A minibinder against a Lactobacillaceae restriction endonuclease

The surface covered by the binder combined an acidic loop, adjoining strands bearing glutamates, a short stretch near the target's N terminus, and a tail where leucine and valine preceded two lysines. The target was a restriction endonuclease from Lactobacillaceae, possibly a single domain of it. All structures and binding outcomes described here were computed, not measured.

Target sequence: MIKQLTIGATYSNAEVAEAFGVSTQGGMRKSNANNCLVLISKESANLYPDKWDGEVLNYSGMGQQGDQRLDYSQNRALAQSRDTDLTVYLMINKEPNRYVNYGEVELVQDPYMMFDGHRNVAIFPIQPLVKKAKD

The 71-residue starting binder met this surface mainly through its third and fourth helices: SVEEYIKLFPPEEQEKLRKLFAEMRKVAKDPKQYRTFERAFKVAVNQGYSFKDTMENLKELMERVKKRNAQ

The two are predicted to dock like this:
């Protein structure tokens, strides 16, 4: 069962894992039991950070070596998410053990491959279903 | 259920919500899209959003989906 987290609130890695039934490791964390996928976006990424374009986050896929693939592992799950019952959630990792809950998101454009200057990476344009409350 | 959530609002607001859900049903191209609208509503209510913010979020989501379906 998925525990409801407050949109805009900050949680520990352990709290995220418990709430969604996912591991504490990786950028794309799937729970088969809850049929959900938790996307972690690191605010200070080592390479090419995910980029906001207005309310849309251009989320980079998984795969650290060589070209990424849309048909691989959790990239495939996310790429197909508009055609399945998979629910997708976004957490912004501000610093170690601090994850801001952006709530459920959906793909708002077709995913695509982009050359980042080094390799081809998968880009998933996602947007929250419900905006963070103001004040 | 969605009906249980709608009943949390005053009657005038319930009427506006029911009209919006009728419109969202017309916009949704499949049951998955409609279930997404339902989840967004329940989330907004569970998060304690005002009626105004709930309506604004749902209308924005609906227009986003409508535009996507037209492509």
């Amino acid at each position: 069962m998925i525990k409801q987290l407050t949109i805009g609130a900050t949680y520990s890695n352990a709290e995220v894992a418990e709430a969604f039934g996912v591991s504490t490791q990786g950028g794309m964390r799937k729970s088969n039991a809850n049929n959900c996928l938790v996307l972690i976006s690191k605010e200070s990424a080592n390479l090419y950070p995910d980029k906001w374009d207005g309310e849309v986050l251009n989320y980079s896929g998984m795969g650290q070596q060589g070209d990424q693939r849309l048909d691989y592992s959790q990239n495939r799950a996310l790429a197909q998410s508009r055609d399945t019952d998979l629910t997708v959630y976004l957490m912004i990792n501000k610093e170690p053990n601090r994850y801001v809950n952006y709530g459920e998101v959906e793909l708002v454009q077709d995913p695509y491959m982009m050359f980042d200057g080094h390799r081809n990476v998968a880009i998933f344009p996602i947007q929250p279903l419900v905006k963070k409350a103001k004040d | 259920s969605v009906e249980e959530y709608i009943k949390l609002f005053p009657p005038e607001e319930q009427e506006k919500l029911r009209k919006l859900f009728a419109e969202m049903r017309k916009v949704a191209k499949d049951p998955k899209q409609y279930r997404t609208f339902e989840r967004a509503f329940k989330v907004a209510v569970n998060q304690g959003y005002s009626f105004k913010d709930t309506m604004e979020n749902l209308k924005e989501l609906m227009e986003r989906v409508k535009k996507r379906n037209a492509q």

Each variant carried swaps in the binder and was compared with the parent sequence, the best design up to that point.

1. Lys32 to Ile replaced a helix 3 lysine that hydrogen-bonded to the backbone of target Ser81 and Thr84. The variant came out ahead in the prediction and became the parent sequence. Isoleucine rested against target Asp83 and Thr84, suggesting that a compact nonpolar contact suited this loop better than a flexible lysine's hydrogen bonds.

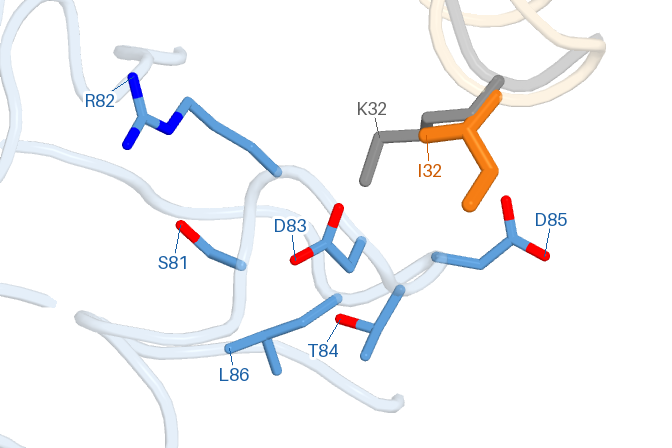
Lys32 to Ile beside target Ser81 to Leu86, with the old side chain gray, the new one orange and target residues blue. The close-ups each come from a single predicted structure, whose polar contacts are dashed; the text follows the consensus of the predictions, so the two can differ.

2. Ala40 to Met enlarged a helix 3 residue that only grazed target Leu129 and Val130. In the prediction it came out far behind. Methionine did lie against both residues, but may have needed more room than the space between helix and tail allowed.

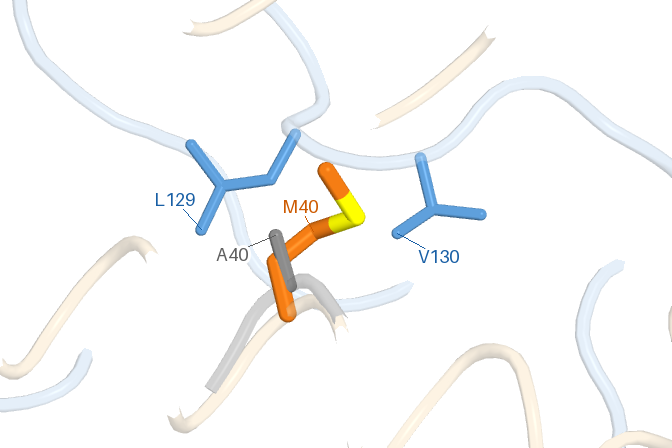
Ala40 to Met near target Leu129 and Val130.

3. Gln47 to Tyr altered a helix 3 residue that hydrogen-bonded to the backbone of target Leu5 and Ile7 and touched Thr6 and Ile7. This variant fell far behind in the prediction. The ring spread across target Gln4 to Ile7, keeping only the Leu5 hydrogen bond. A slim amide, both donor and acceptor, probably matched this backbone better.

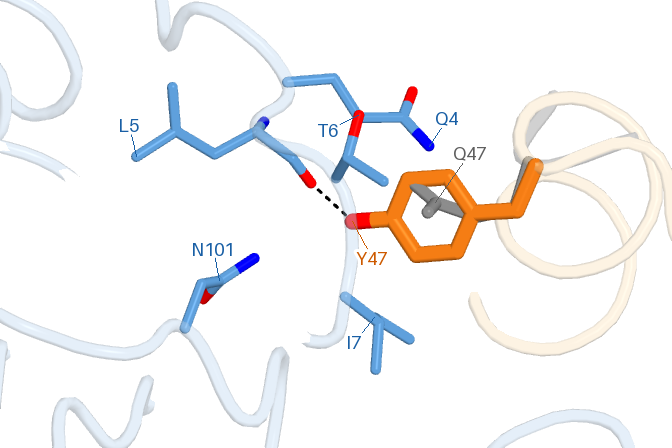
Gln47 to Tyr beside target Gln4 to Ile7.

4. Thr36 to Arg lengthened a helix 3 residue that leaned on target Leu129. The prediction came out about level, and the parent sequence stayed. Arginine reached the target's Ser81 backbone and formed a salt bridge with Glu106, while binder Leu61 took up contact with Leu129. The new bonds may only have repaid the cost of shedding water from charged groups.

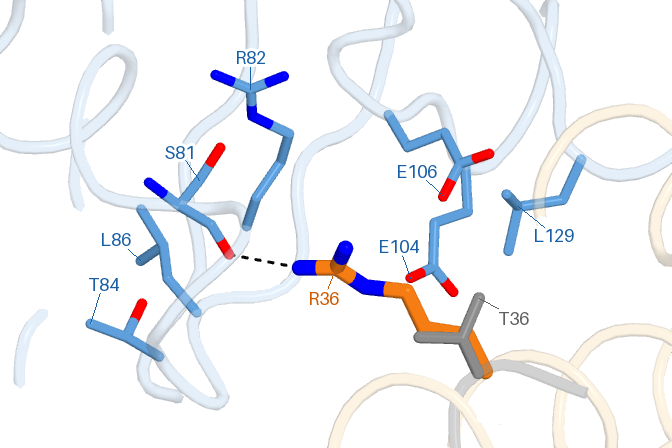
Thr36 to Arg among target Ser81, Glu106 and Leu129.

5. Ile32 to Leu was paired with Arg39 to Tyr. Ile32 had touched target Asp83 and Thr84; Arg39, also in helix 3, had lain against target Thr87 and formed a salt bridge with Glu104. The pair came out far behind in the prediction. The binder shifted to a different pose, with Leu32 lacking a steady partner and Tyr39 meeting target Tyr102 and Pro128. Losing the salt bridge may have loosened the original pose, though the swaps were not separated.

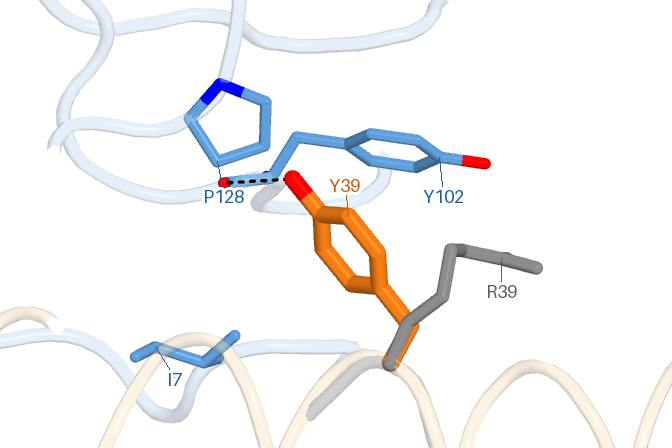
Arg39 to Tyr near target Ile7, Tyr102 and Pro128, with the old binder laid onto the new pose.

6. Thr36 to Arg was combined with Lys42 to Pro, both in helix 3. Thr36 had touched target Leu129, while Lys42 had no lasting partner. Together they came out ahead in the prediction, and both entered the parent sequence. Arg36 bonded to the target's Ser81 backbone and lay against Glu106 and Leu129. Binder Asn57, Leu61 and Arg68 gained contacts, while Arg39 and Gln47 lost some. Since Arg36 alone had been neutral, proline apparently mattered in its company. It made no steady target contact, but may have reshaped the helix.

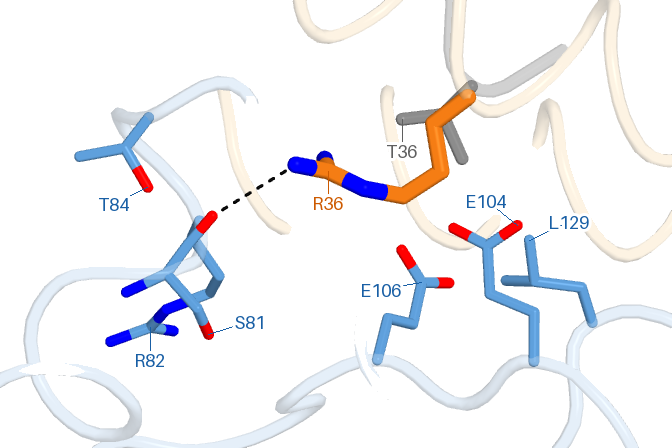
Thr36 to Arg with target Ser81, Glu106 and Leu129.

7. Tyr49 to Glu changed a loop residue that covered target Val130 and hydrogen-bonded to the Lys131 backbone. The prediction put it far behind. Despite the nearby target lysines, glutamate found no steady partner, and binder Gln47 and Asn57 lost their backbone bonds. The ring probably helped hold the target's tail in place.

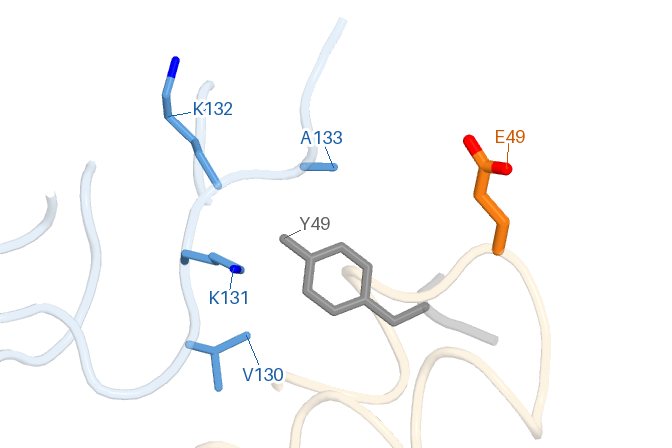
Tyr49 to Glu beside target Val130 to Ala133.

8. Arg64 to Asn shortened a helix 4 residue that formed a salt bridge with target Glu106 and hydrogen bonds with Gln127 and the Pro128 backbone. It came out far behind in the prediction. Asparagine merely brushed target Gln127, apparently lacking the reach and charge to join three partners.

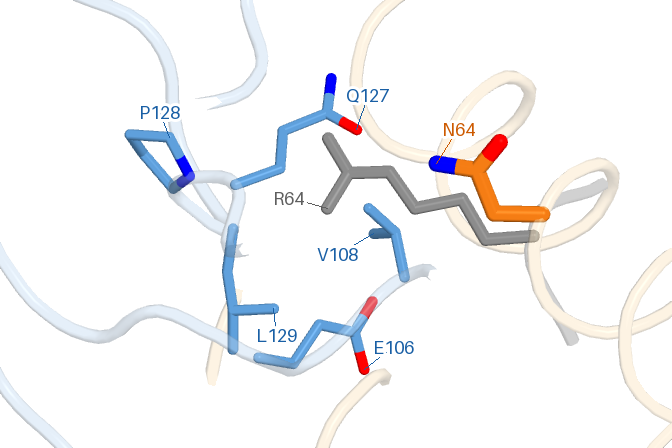
Arg64 to Asn near target Glu106, Gln127 and Pro128.

9. Arg68 to Leu replaced a helix 4 residue that paired with target Asp83 but also lay against the like-charged Arg82. The predicted result was essentially unchanged, so Arg68 remained. Leucine still touched target Arg82, and binder Lys29 took over the bridge to Asp83, which plausibly offset the loss.

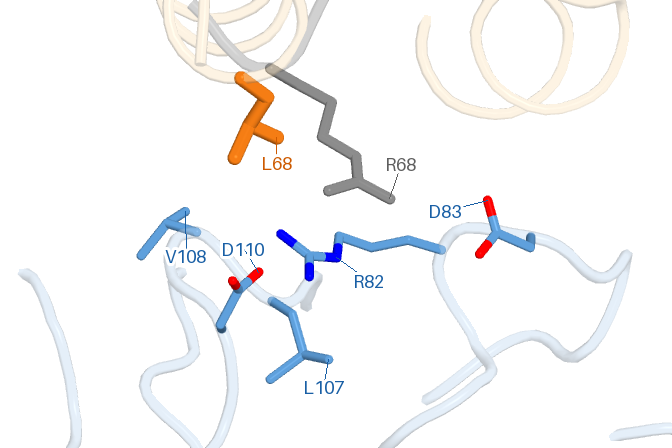
Arg68 to Leu beside target Arg82 and Asp83.

10. Gln47 to Leu and Asn57 to Met replaced two amides. Gln47 had bonded to the backbone of target Ile7, and Asn57, in helix 4, to that of target Leu129 and Lys131. This variant came out behind in the prediction. Leu47 touched target Ile7 and Met57 touched Val130, but the hydrogen bonds vanished, as did binder Glu60's salt bridge. Nonpolar contact seemed a poor substitute, though neither swap was tested alone.

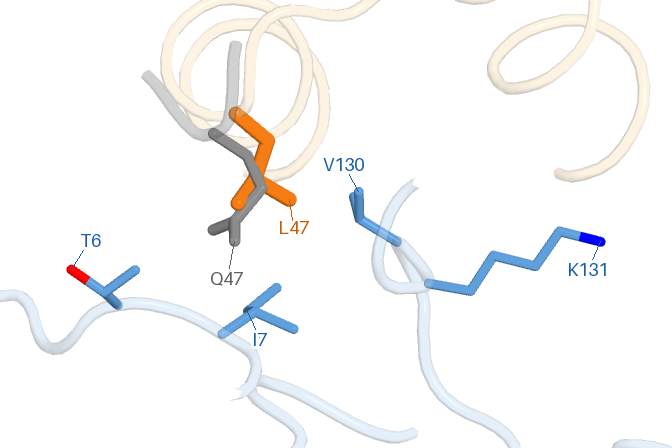
Gln47 to Leu near target Thr6, Ile7 and Val130.

11. Arg39 to Ala cut back the side chain that formed a salt bridge with target Glu104. The prediction placed the variant far behind. Alanine hardly reached the glutamate, and binder Arg36 and Arg68 also lost contacts, so the bridge likely helped position the wider interface.

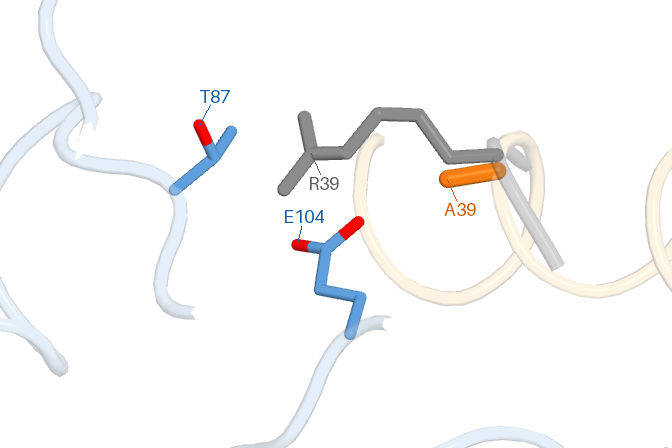
Arg39 to Ala facing target Thr87 and Glu104.

12. Arg39 to Lys came with Tyr49 to Arg. The old residues had held target Glu104 and the Val130–Lys131 segment, respectively. Far behind was where the pair came out in the prediction. Lys39 kept the salt bridge and Arg49 the backbone bond to target Lys131, but position 49 no longer covered Val130. That loss, or a positive charge beside the target's lysines, may have been responsible, although Lys39 could have contributed.

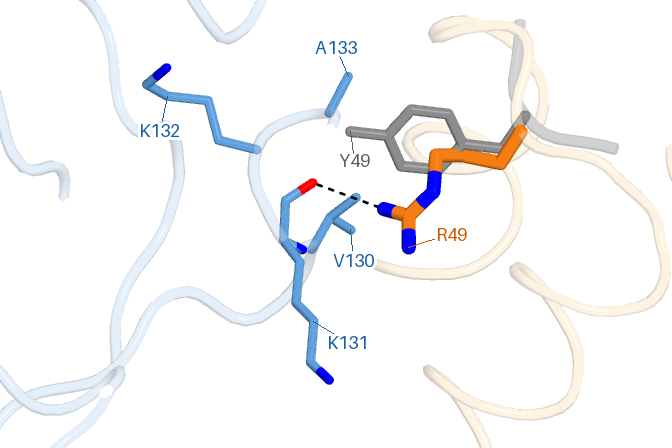
Tyr49 to Arg beside target Val130 to Ala133.

13. Glu60 to Lys and Leu61 to Met changed neighbors in helix 4. Glu60, though near the like-charged target Glu55, had bonded to Gln127 and paired with Lys131; Leu61 had touched target Leu129. The variant came out far behind in the prediction. Met61 kept its contact, whereas Lys60 had no steady partner. Charge reversal beside target Lys131 was the likelier cause, but was not isolated.

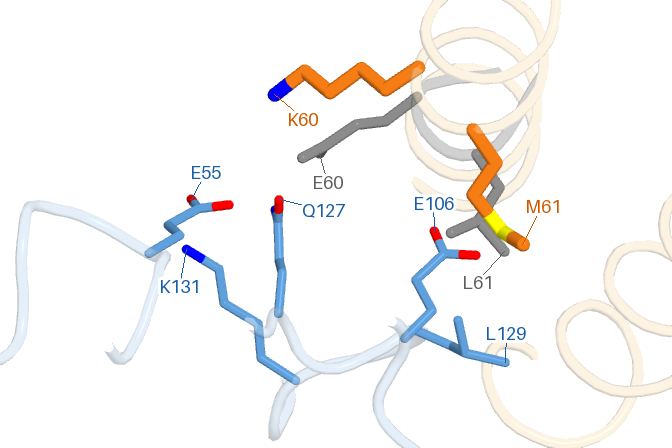
Glu60 to Lys and Leu61 to Met among target Glu55, Gln127, Leu129 and Lys131.

14. Ile32 to Leu accompanied Asn57 to Ser. Ile32 had rested on target Asp83 and Thr84, and Asn57 had bonded to the backbone of target Leu129 and Lys131. In the prediction this combination came out behind. Leu32 kept its partners and added target Asp85, but Ser57 scarcely touched Leu129. Serine was probably too short to bridge the backbone, though leucine's share remained unknown.

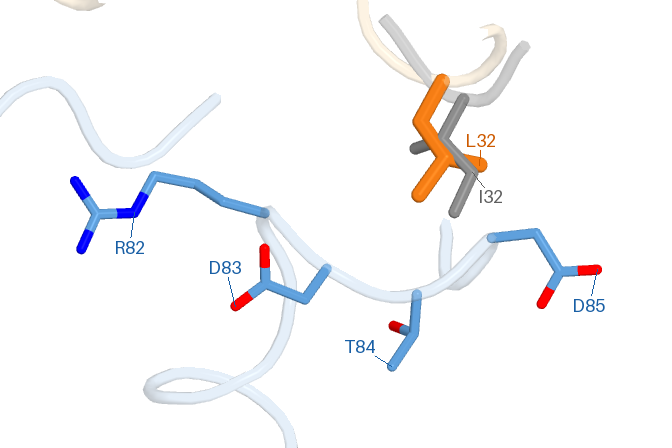
Ile32 to Leu beside target Arg82 to Asp85.

15. Arg35 to Lys altered a helix 3 residue that formed a salt bridge with target Asp85. It came out about even in the prediction and was not retained. Lysine made no lasting contact, while binder Ile32 extended onto Asp85, suggesting that this bridge was dispensable.

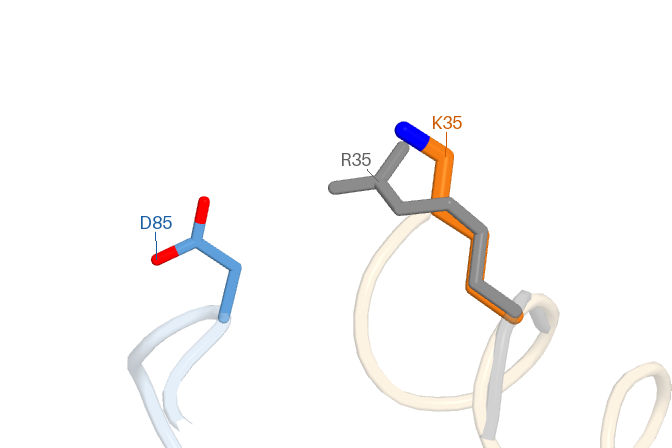
Arg35 to Lys near target Asp85.

16. Leu61 to Tyr enlarged the residue lying on target Leu129. The prediction left it behind the parent sequence. Tyrosine kept that contact and hydrogen-bonded to target Glu106, but binder Arg36 lost its contact with Glu106 and Asn57 its bond to Leu129. The ring may have crowded its neighbors.

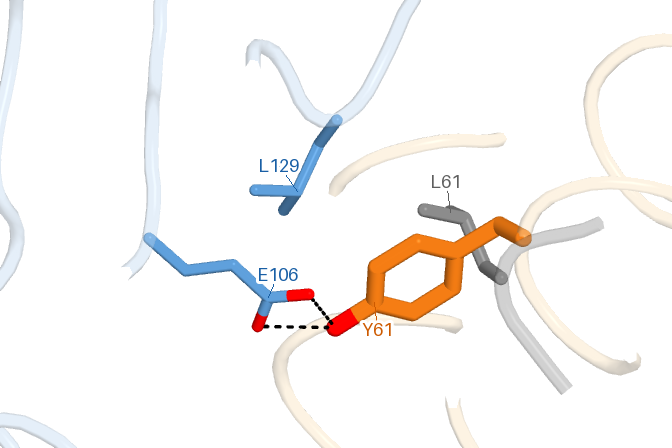
Leu61 to Tyr with target Glu106 and Leu129.

17. Gln47 to Phe was joined by Leu61 to Glu. Gln47 had bonded to the target's Ile7 backbone, and Leu61 had touched target Leu129. The two came out far behind in the prediction. Phe47 contacted target Ile7, Val130, Lys132 and Ala133 without a hydrogen bond, while Glu61 sat near the like-charged target Glu106. Either the lost bond or the repulsion could have accounted for the result.

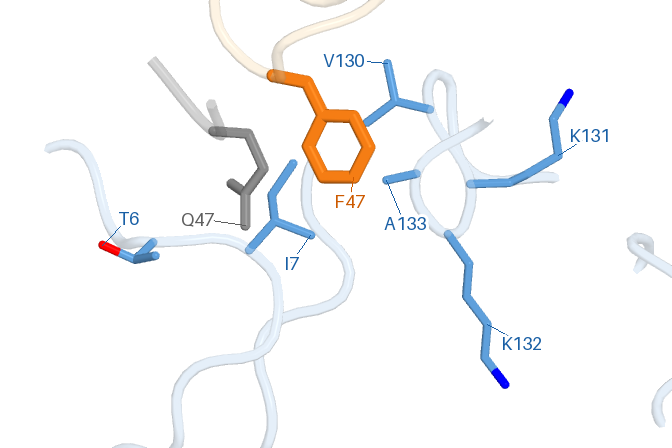
Gln47 to Phe among target Ile7, Val130, Lys132 and Ala133.

The best design was variant 6, carrying Lys32 to Ile, Thr36 to Arg and Lys42 to Pro. It came out far ahead of the starting binder in the prediction, with a confidently modelled interface.

Final sequence: SVEEYIKLFPPEEQEKLRKLFAEMRKVAKDPIQYRRFERAFPVAVNQGYSFKDTMENLKELMERVKKRNAQ

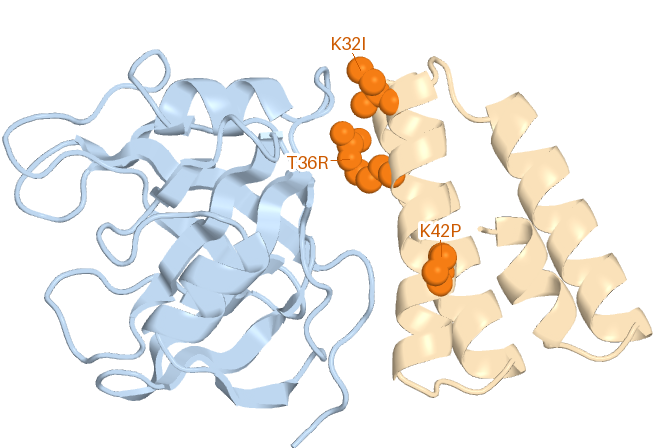
The final complex, with the target pale blue, the binder pale orange and side chains differing from the start as orange spheres.

Against this target, the predictions favored long, positive side chains at binder positions 39 and 64, where arginines met target Glu104 and Glu106. Along the target's tail they favored Tyr49 over Val130, Leu61 against Leu129, a small residue at 40 and, less certainly, Glu60 opposite Lys131. The amides of binder Gln47 and Asn57 suited the target's exposed backbone, though Asn57 was changed only in pairs. Ile32 suited the acidic loop, and Arg36 helped only alongside Pro42, whereas positions 35 and 68 tolerated the swaps tried. The predictions argued against added bulk at 40, 47 or 61, charge at 49, and trading backbone hydrogen bonds for more nonpolar contact at the target's N-terminal stretch and tail.